Minibinder variants against an Acidovorax single-stranded DNA-binding protein

The binder covered a patch of beta strands and neighboring loops on a single-stranded DNA-binding protein from Acidovorax, possibly one domain of the full protein. All structures and outcomes here were predicted by modeling, and none was checked by experiment.

Target sequence: MSAPAWGMPMFDVLLSGRLRGGAQLRTASNGSPFATFRLAAASKTGESLLCSCVSFSQSVIDVVKELGDGDSLAVSGEAAISTWHGQDGVARLGLDVTAYAVLSAYHVGRKRAPAATAASRAGAQQ

Starting binder sequence: SITLDEAVQALAEVLMEKGIEAVLMFSLKEPIALYSDKNIELSSEVNSDEETVEFILEVIKELQ

Modelled complex:
């Protein structure tokens, strides 16, 4: 049975992993900007936990729009267990995540130099 | 003493600096658990934010 209307419990999560593909910048029907992105985390046996993330947080949007496939990212937020199917038709468990905060390797390296961080972020956009 | 948000941020920074892929699941209604690609699997019963912070700080010590 897939997720019923009363839903699965949400839980708090911190993820560290790698971006699968790029972030997609979207606009909700009420005009609010949001981003969607996928993170692969905690690969132990060659199979990663796939985390489908969404965020309406501008700070998250600003970070993920600068990232690409394979970039490292830490995400904190709320999650629920989900199911997805690969090309082979096999059902796999994953996470649906509402991301409230992120940290990229770029931010860890640049937190001491705000002006340099702003310039680097703008340059990476190009 | 640090807040839960500060502890989570600190752990995120350590994971990123060391290149560790991990999932930390935490809620006051269920055991806190960490899984990682470095064969680290840790869990604990926690009953308050203070206990959750203590768990996170101990994980940080083990990673450094």
């Amino acid at each position: 049975m897939s997720a019923p209307a009363w839903g699965m419990p949400m839980f708090d999560v911190l993820l560290s992993g790698r971006l699968r593909g790029g972030a997609q910048l979207r606009t909700a029907s009420n005009g609010s900007p949001f981003a969607t992105f996928r993170l692969a985390a905690a690969s132990k046996t060659g199979e990663s936990l796939l985390c489908s993330c969404v965020s309406f947080s501008q700070s998250v949007i600003d970070v993920v729009k600068e990232l690409g496939d394979g970039d490292s990212l830490a995400v904190s937020g709320e999650a629920a267990i989900s199911t997805w199917h690969g090309q082979d038709g096999v059902a796999r468990l994953g996470l649906d995540v509402t991301a409230y905060a992120v940290l990229s390797a770029y931010h860890v390296g640049r937190k001491r130099a705000p002006a340099a961080t702003a310039a680097s972020r703008a340059g990476a956009q190009q | 003493s640090i807040t839960l948000d500060e502890a989570v941020q600190a752990l995120a920074e350590v994971l990123m600096e060391k290149g560790i892929e991990a999932v930390l699941m935490f809620s006051l209604k269920e055991p806190i658990a960490l899984y990682s690609d470095k064969n680290i699997e840790l869990s604990s019963e926690v009953n308050s934010d203070e206990e959750t912070v203590e768990f996170i700080l101990e994980v940080i010590k083990e990673l450094q």

The 64-residue binder laid its first strand along the target's D12 to S16, pairing backbone to backbone, while its first helix covered target L14 and reached toward L103. Every mutation was made in the binder, and each variant was compared with the template, the best design up to that point.

With A to E at position 12 and E to R at position 21, the binder was predicted to grip the target far worse. No reliable pose emerged. Helix residue A12 had rested against target L14, and loop residue E21 had hydrogen bonded to the backbone of target A42 and S43. A charge beside the leucine, or an arginine near target R18, could have been responsible.

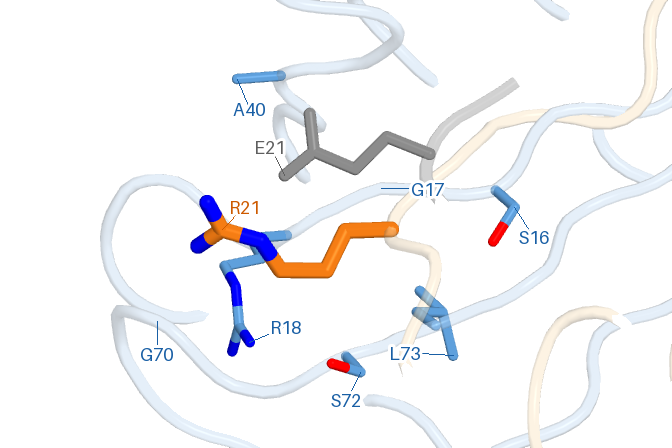
E to R at position 21, overlaid on the earlier pose near target S16, G17 and R18, with the old side chain gray, the new one orange and target residues blue. Throughout, dashed lines are the polar contacts of just the one model drawn; only those that persist from model to model count as bonds in the text.

Given Q to V at position 9 and E to I at position 21, the complex was expected to be far less stable. The model could not place this binder with confidence. Q9 had only grazed target L103, so the likelier cost was at position 21, where isoleucine could not make glutamate's side-chain hydrogen bonds.

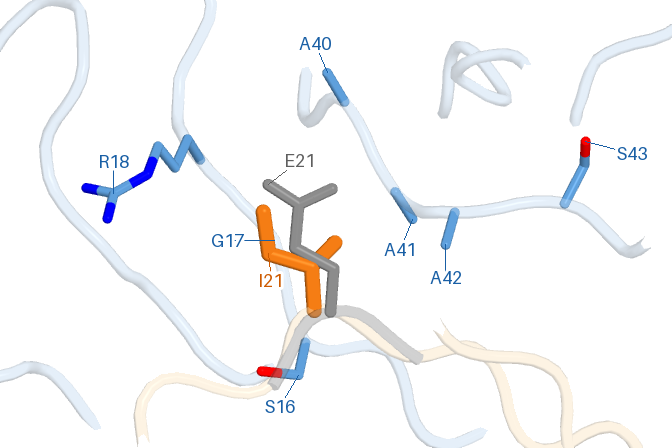
E to I at position 21, near target G17, R18, A42 and S43.

The modeling suggested that L to S at position 24 and S to H at position 27 greatly loosened binding. The docking became uncertain. In the first strand, L24 had met target L14 through both backbone and side chain, whereas S27 had just brushed target F11. Serine probably left the target leucine poorly covered.

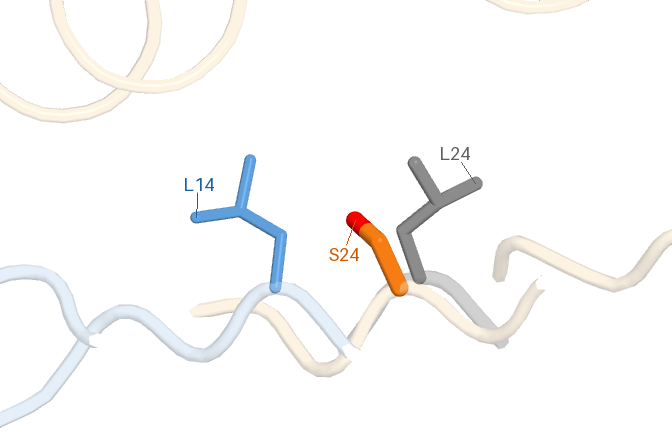
L to S at position 24, beside target L14.

Where L to V at position 11 and M to N at position 25 were made, predicted affinity fell steeply. No dependable complex formed in the model. Helix residue L11 had touched target L14, and strand residue M25 had lain against target F11. Both replacements were shorter, and asparagine was polar, so hydrophobic contact may have suffered at both sites.

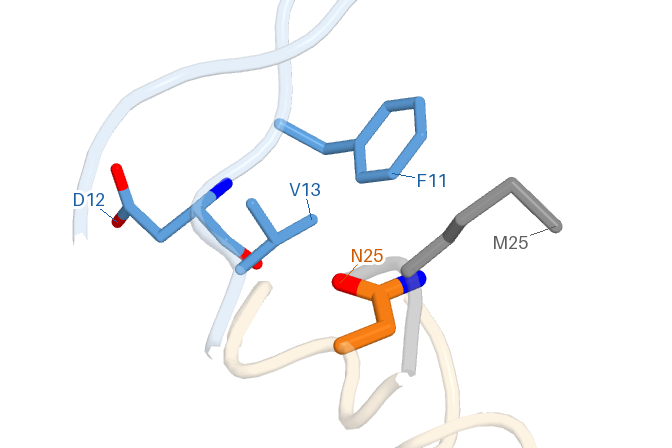
M to N at position 25, near target F11, D12 and V13.

The bottom line on V to Y at position 8 and M to H at position 25 was much poorer predicted binding. The pose was unresolved. Tyrosine may have been too bulky where helix residue V8 met target L14, and histidine, like asparagine, offered target F11 a more polar partner than methionine.

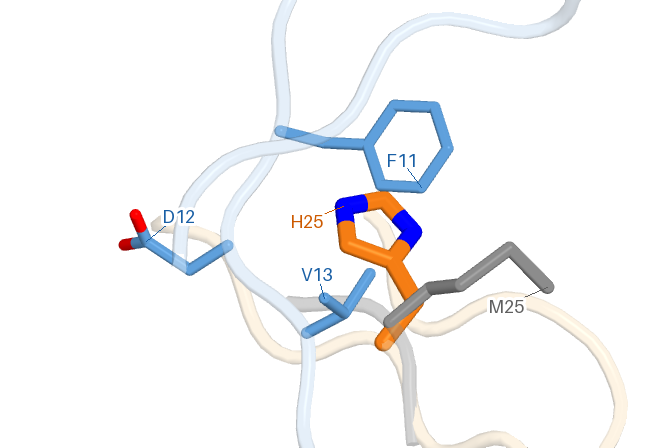
M to H at position 25, near target F11, D12 and V13.

With A to Q at position 22 and D to Y at position 37, the computed grip was far weaker. No trustworthy arrangement was found. A22 had paired with the backbone of target S16, and loop residue D37 had skimmed target A42 and S43. Either larger side chain might have crowded this region.

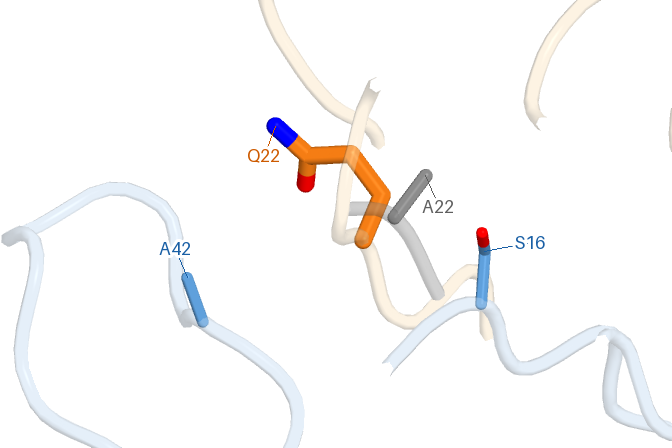
A to Q at position 22, near target S16 and A42.

Once the binder acquired E to L at position 13 and F to Y at position 26, the complex was predicted to be more stable. On the helix, position 13 gave up a salt bridge to target K111, kept target L103 and added nonpolar contact with target V108. Y26 retained the backbone pairing with target D12 and the contacts with D12 and V13. Which mutation helped was unclear, and both entered the template.

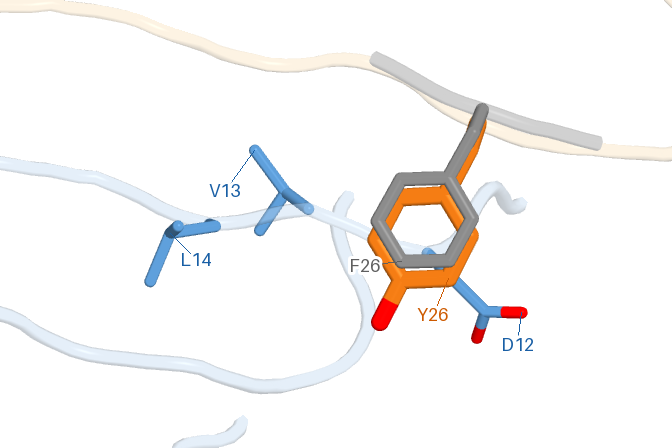
F to Y at position 26, near target D12, V13 and L14.

The modeled complex suggested that V to I at position 8 and E to A at position 41 loosened binding. I8 still touched target L14, and third-strand position 41 had no persistent target contact in either design. The contacts did not explain the loss, although both isoleucine and tyrosine at position 8 were larger than valine.

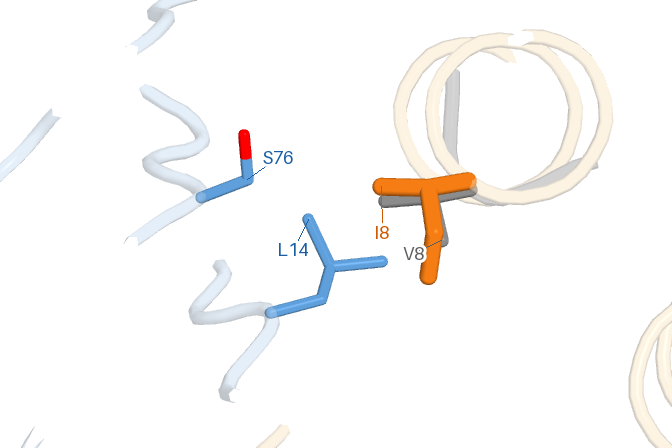
V to I at position 8, near target L14 and S76.

Where P to G at position 31 and S to T at position 43 were made, predicted affinity climbed. These positions, in the second and third strands, had no lasting target contact before or after, but binder Y35 newly reached target K44. An indirect adjustment of the sheet seemed plausible. Both mutations were carried forward.

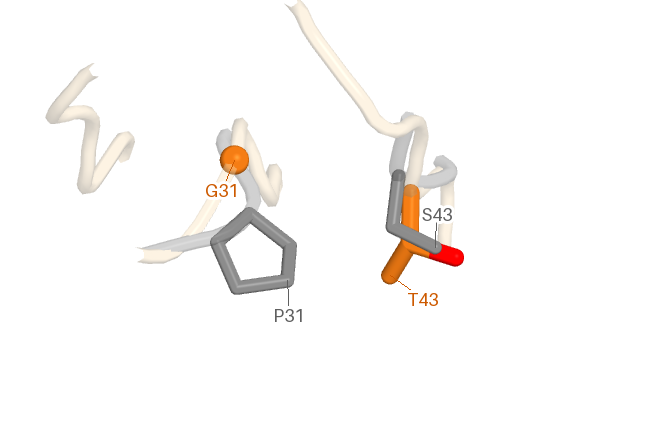
P to G at position 31 and S to T at position 43, with no target residue close enough to draw.

For Q to N at position 9 and L to I at position 15, the prediction was much poorer binding. The binder had no convincing placement. Q9 had lightly touched target L103 and K111, and L15 had sat against target S16. Asparagine and beta-branched isoleucine both suit helices less well than the residues they replaced, which may have mattered.

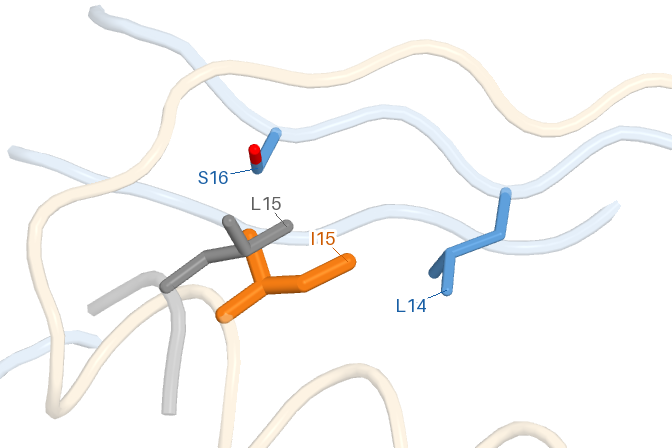
L to I at position 15, near target L14 and S16.

With E to D at position 21 and V to Y at position 23, the modeled binder held the target far worse. Its position could not be established. In this template E21 formed a salt bridge with target R18, and strand residue V23 nestled against target L15 and L49. Aspartate kept the charge but perhaps lacked the reach, and tyrosine may have overfilled valine's space.

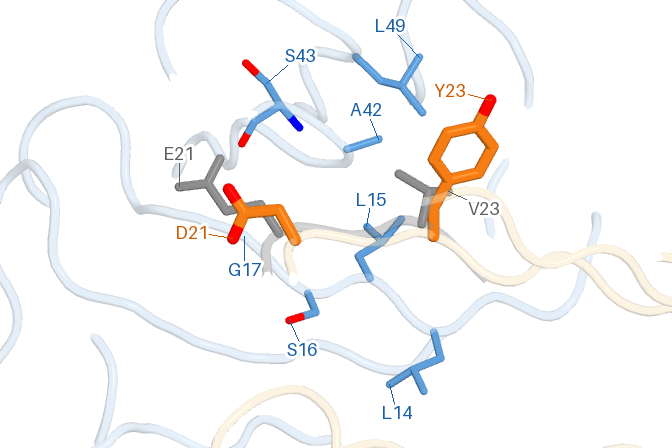
V to Y at position 23 and E to D at position 21, near target L15, G17, A42 and L49.

Given L to E at position 13 and L to Y at position 34, the complex was expected to be more stable. The restored E13 lost leucine's contacts with target V108 and K111, and second-strand position 34 stayed off the interface. Elsewhere, Q9 gained a hydrogen bond to the backbone of target L103, and A12 also reached that residue. M16 exchanged target L103 and V108 for A105, while Y26 lost target V13. The helix appeared to have reseated, so leucine at position 13 was evidently dispensable. This variant became the template.

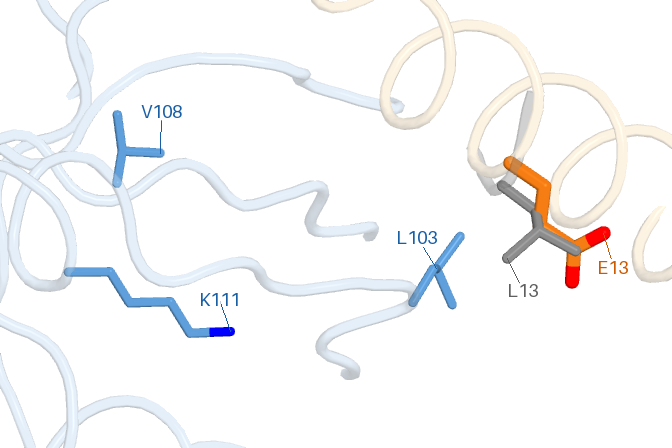
L to E at position 13, near target L103, V108 and K111.

The modeled complex suggested that S to P at position 36 and N to Y at position 39 sharply loosened binding. Second-strand S36 and loop residue N39 had both hydrogen bonded to target K44. Those bonds disappeared, with Y39 now against target L49 and P36 scarcely reaching it. Despite new contacts from E13 and E21, Q9 and A12 lost target L103, and L24 lost side-chain contact with target L14. Proline, which cannot donate a hydrogen bond, may have helped unseat the binder.

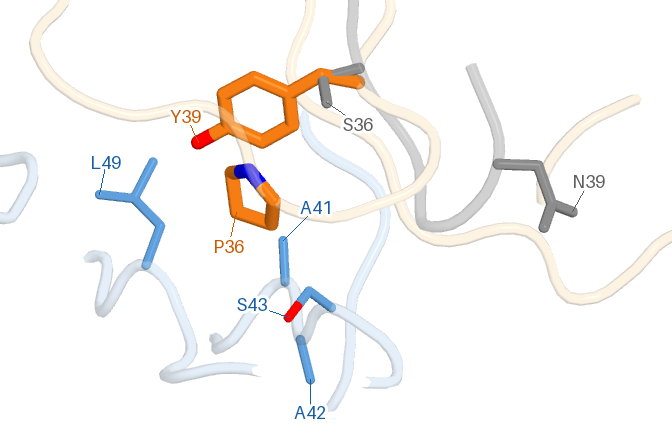
S to P at position 36 and N to Y at position 39, with the old binder overlaid on the new pose near target A42, S43 and L49.

Where Q to E at position 9 and E to Q at position 21 were made, predicted affinity slipped. E9 lost the hydrogen bond to target L103, as expected of a side chain without a donor. Neutral Q21 stayed against target G17 and A42 but lost A41 and the R18 salt bridge. Contacts shifted elsewhere too, and the two polar losses could not be separated.

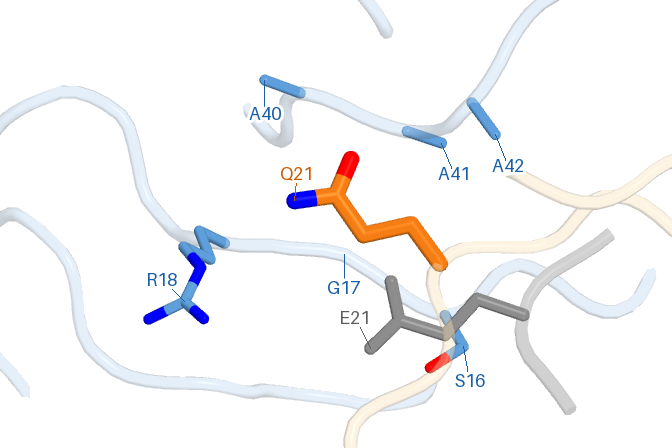
E to Q at position 21, near target G17, R18, A41 and A42.

The bottom line on A to S at position 22 and Y to L at position 34 was essentially unchanged predicted binding. S22 kept the backbone pairing with target S16, suggesting room for a small side chain, and L34 remained away from the target. Q9's hydrogen bond and A12's contact with target L103 disappeared, while M16 regained that residue. The template was retained.

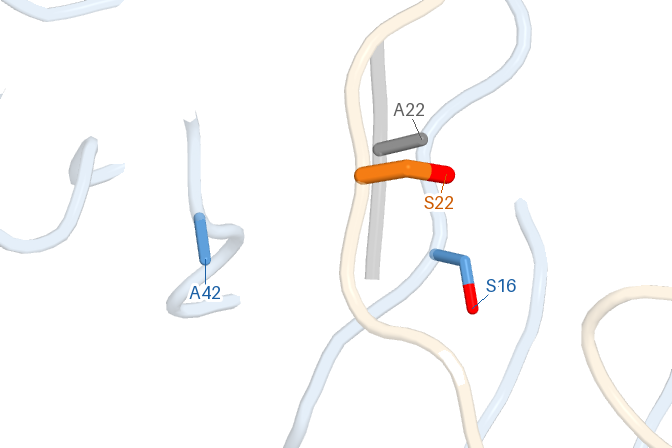
A to S at position 22, near target S16 and A42.

With V to A at position 23 and K to R at position 38, the binder was predicted to grip far worse. The model settled on no credible pose. Loop residue K38 had been only marginally near target A42 to K44, whereas alanine probably left a gap against target L15 and L49. Together with the tyrosine variant, this suggested a size requirement at position 23.

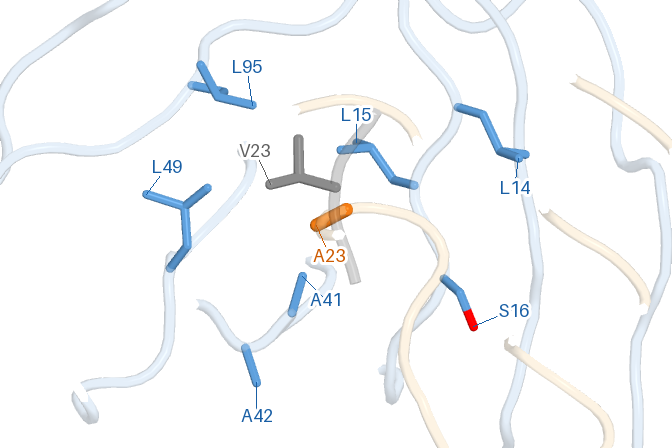
V to A at position 23, overlaid on the earlier pose near target L15, A42 and L49.

After M to E at position 16 and E to K at position 41, the complex was expected to be about as stable as before. Helix residue M16 had spanned target S72 to A74, S104 and A105, but glutamate kept only S104. K41 touched target K44 as E41 had. E21 gained a hydrogen bond to the backbone of target A42, and V23 lost target L15. The contacts did not explain why so much lost packing cost so little, and the template stayed.

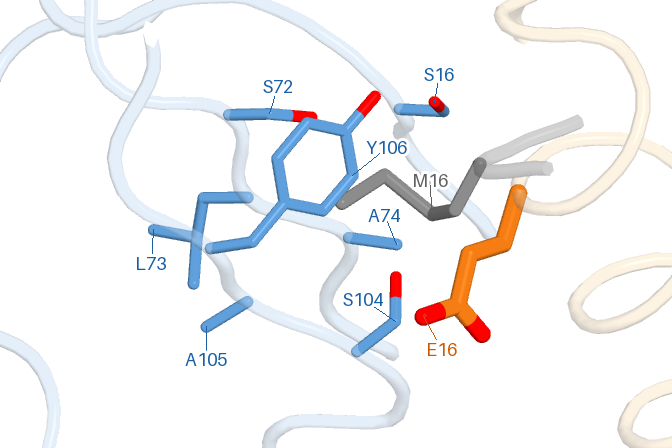
M to E at position 16, near target S72, A74, S104 and A105.

The best design overall differed from the start by F to Y at position 26, P to G at position 31, L to Y at position 34 and S to T at position 43. It had a confidently modeled interface and far better predicted binding than the starting binder.

Final binder sequence: SITLDEAVQALAEVLMEKGIEAVLMYSLKEGIAYYSDKNIELTSEVNSDEETVEFILEVIKELQ

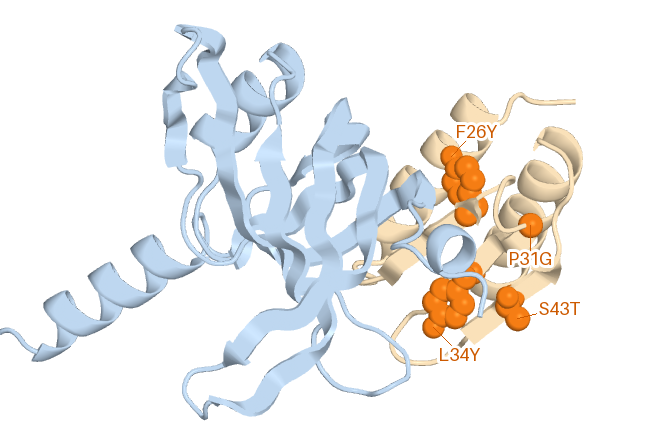
The final complex, with the target pale blue, the binder pale orange and side chains that differ from the start as orange spheres.

Because mutations came in pairs, individual preferences remained inferences. The predictions favored a binder strand pairing with target D12, L14 and S16 through positions 26, 24 and 22, with a small residue at 22 and an aromatic one at 26. They favored nonpolar cover for target L14 from V8, L11, A12 and L24, valine at 23 against target L15 and L49, and methionine at 25 against target F11. The preferred polar contacts were glutamate at 21 for target R18, glutamine at 9 for the backbone of target L103, and S36, D37 and N39 for target K44. Positions 13 and 16 appeared more forgiving. The predictions argued against replacing E21, resizing V23, enlarging V8, putting polar residues at 24 or 25, or pairing proline at 36 with tyrosine at 39.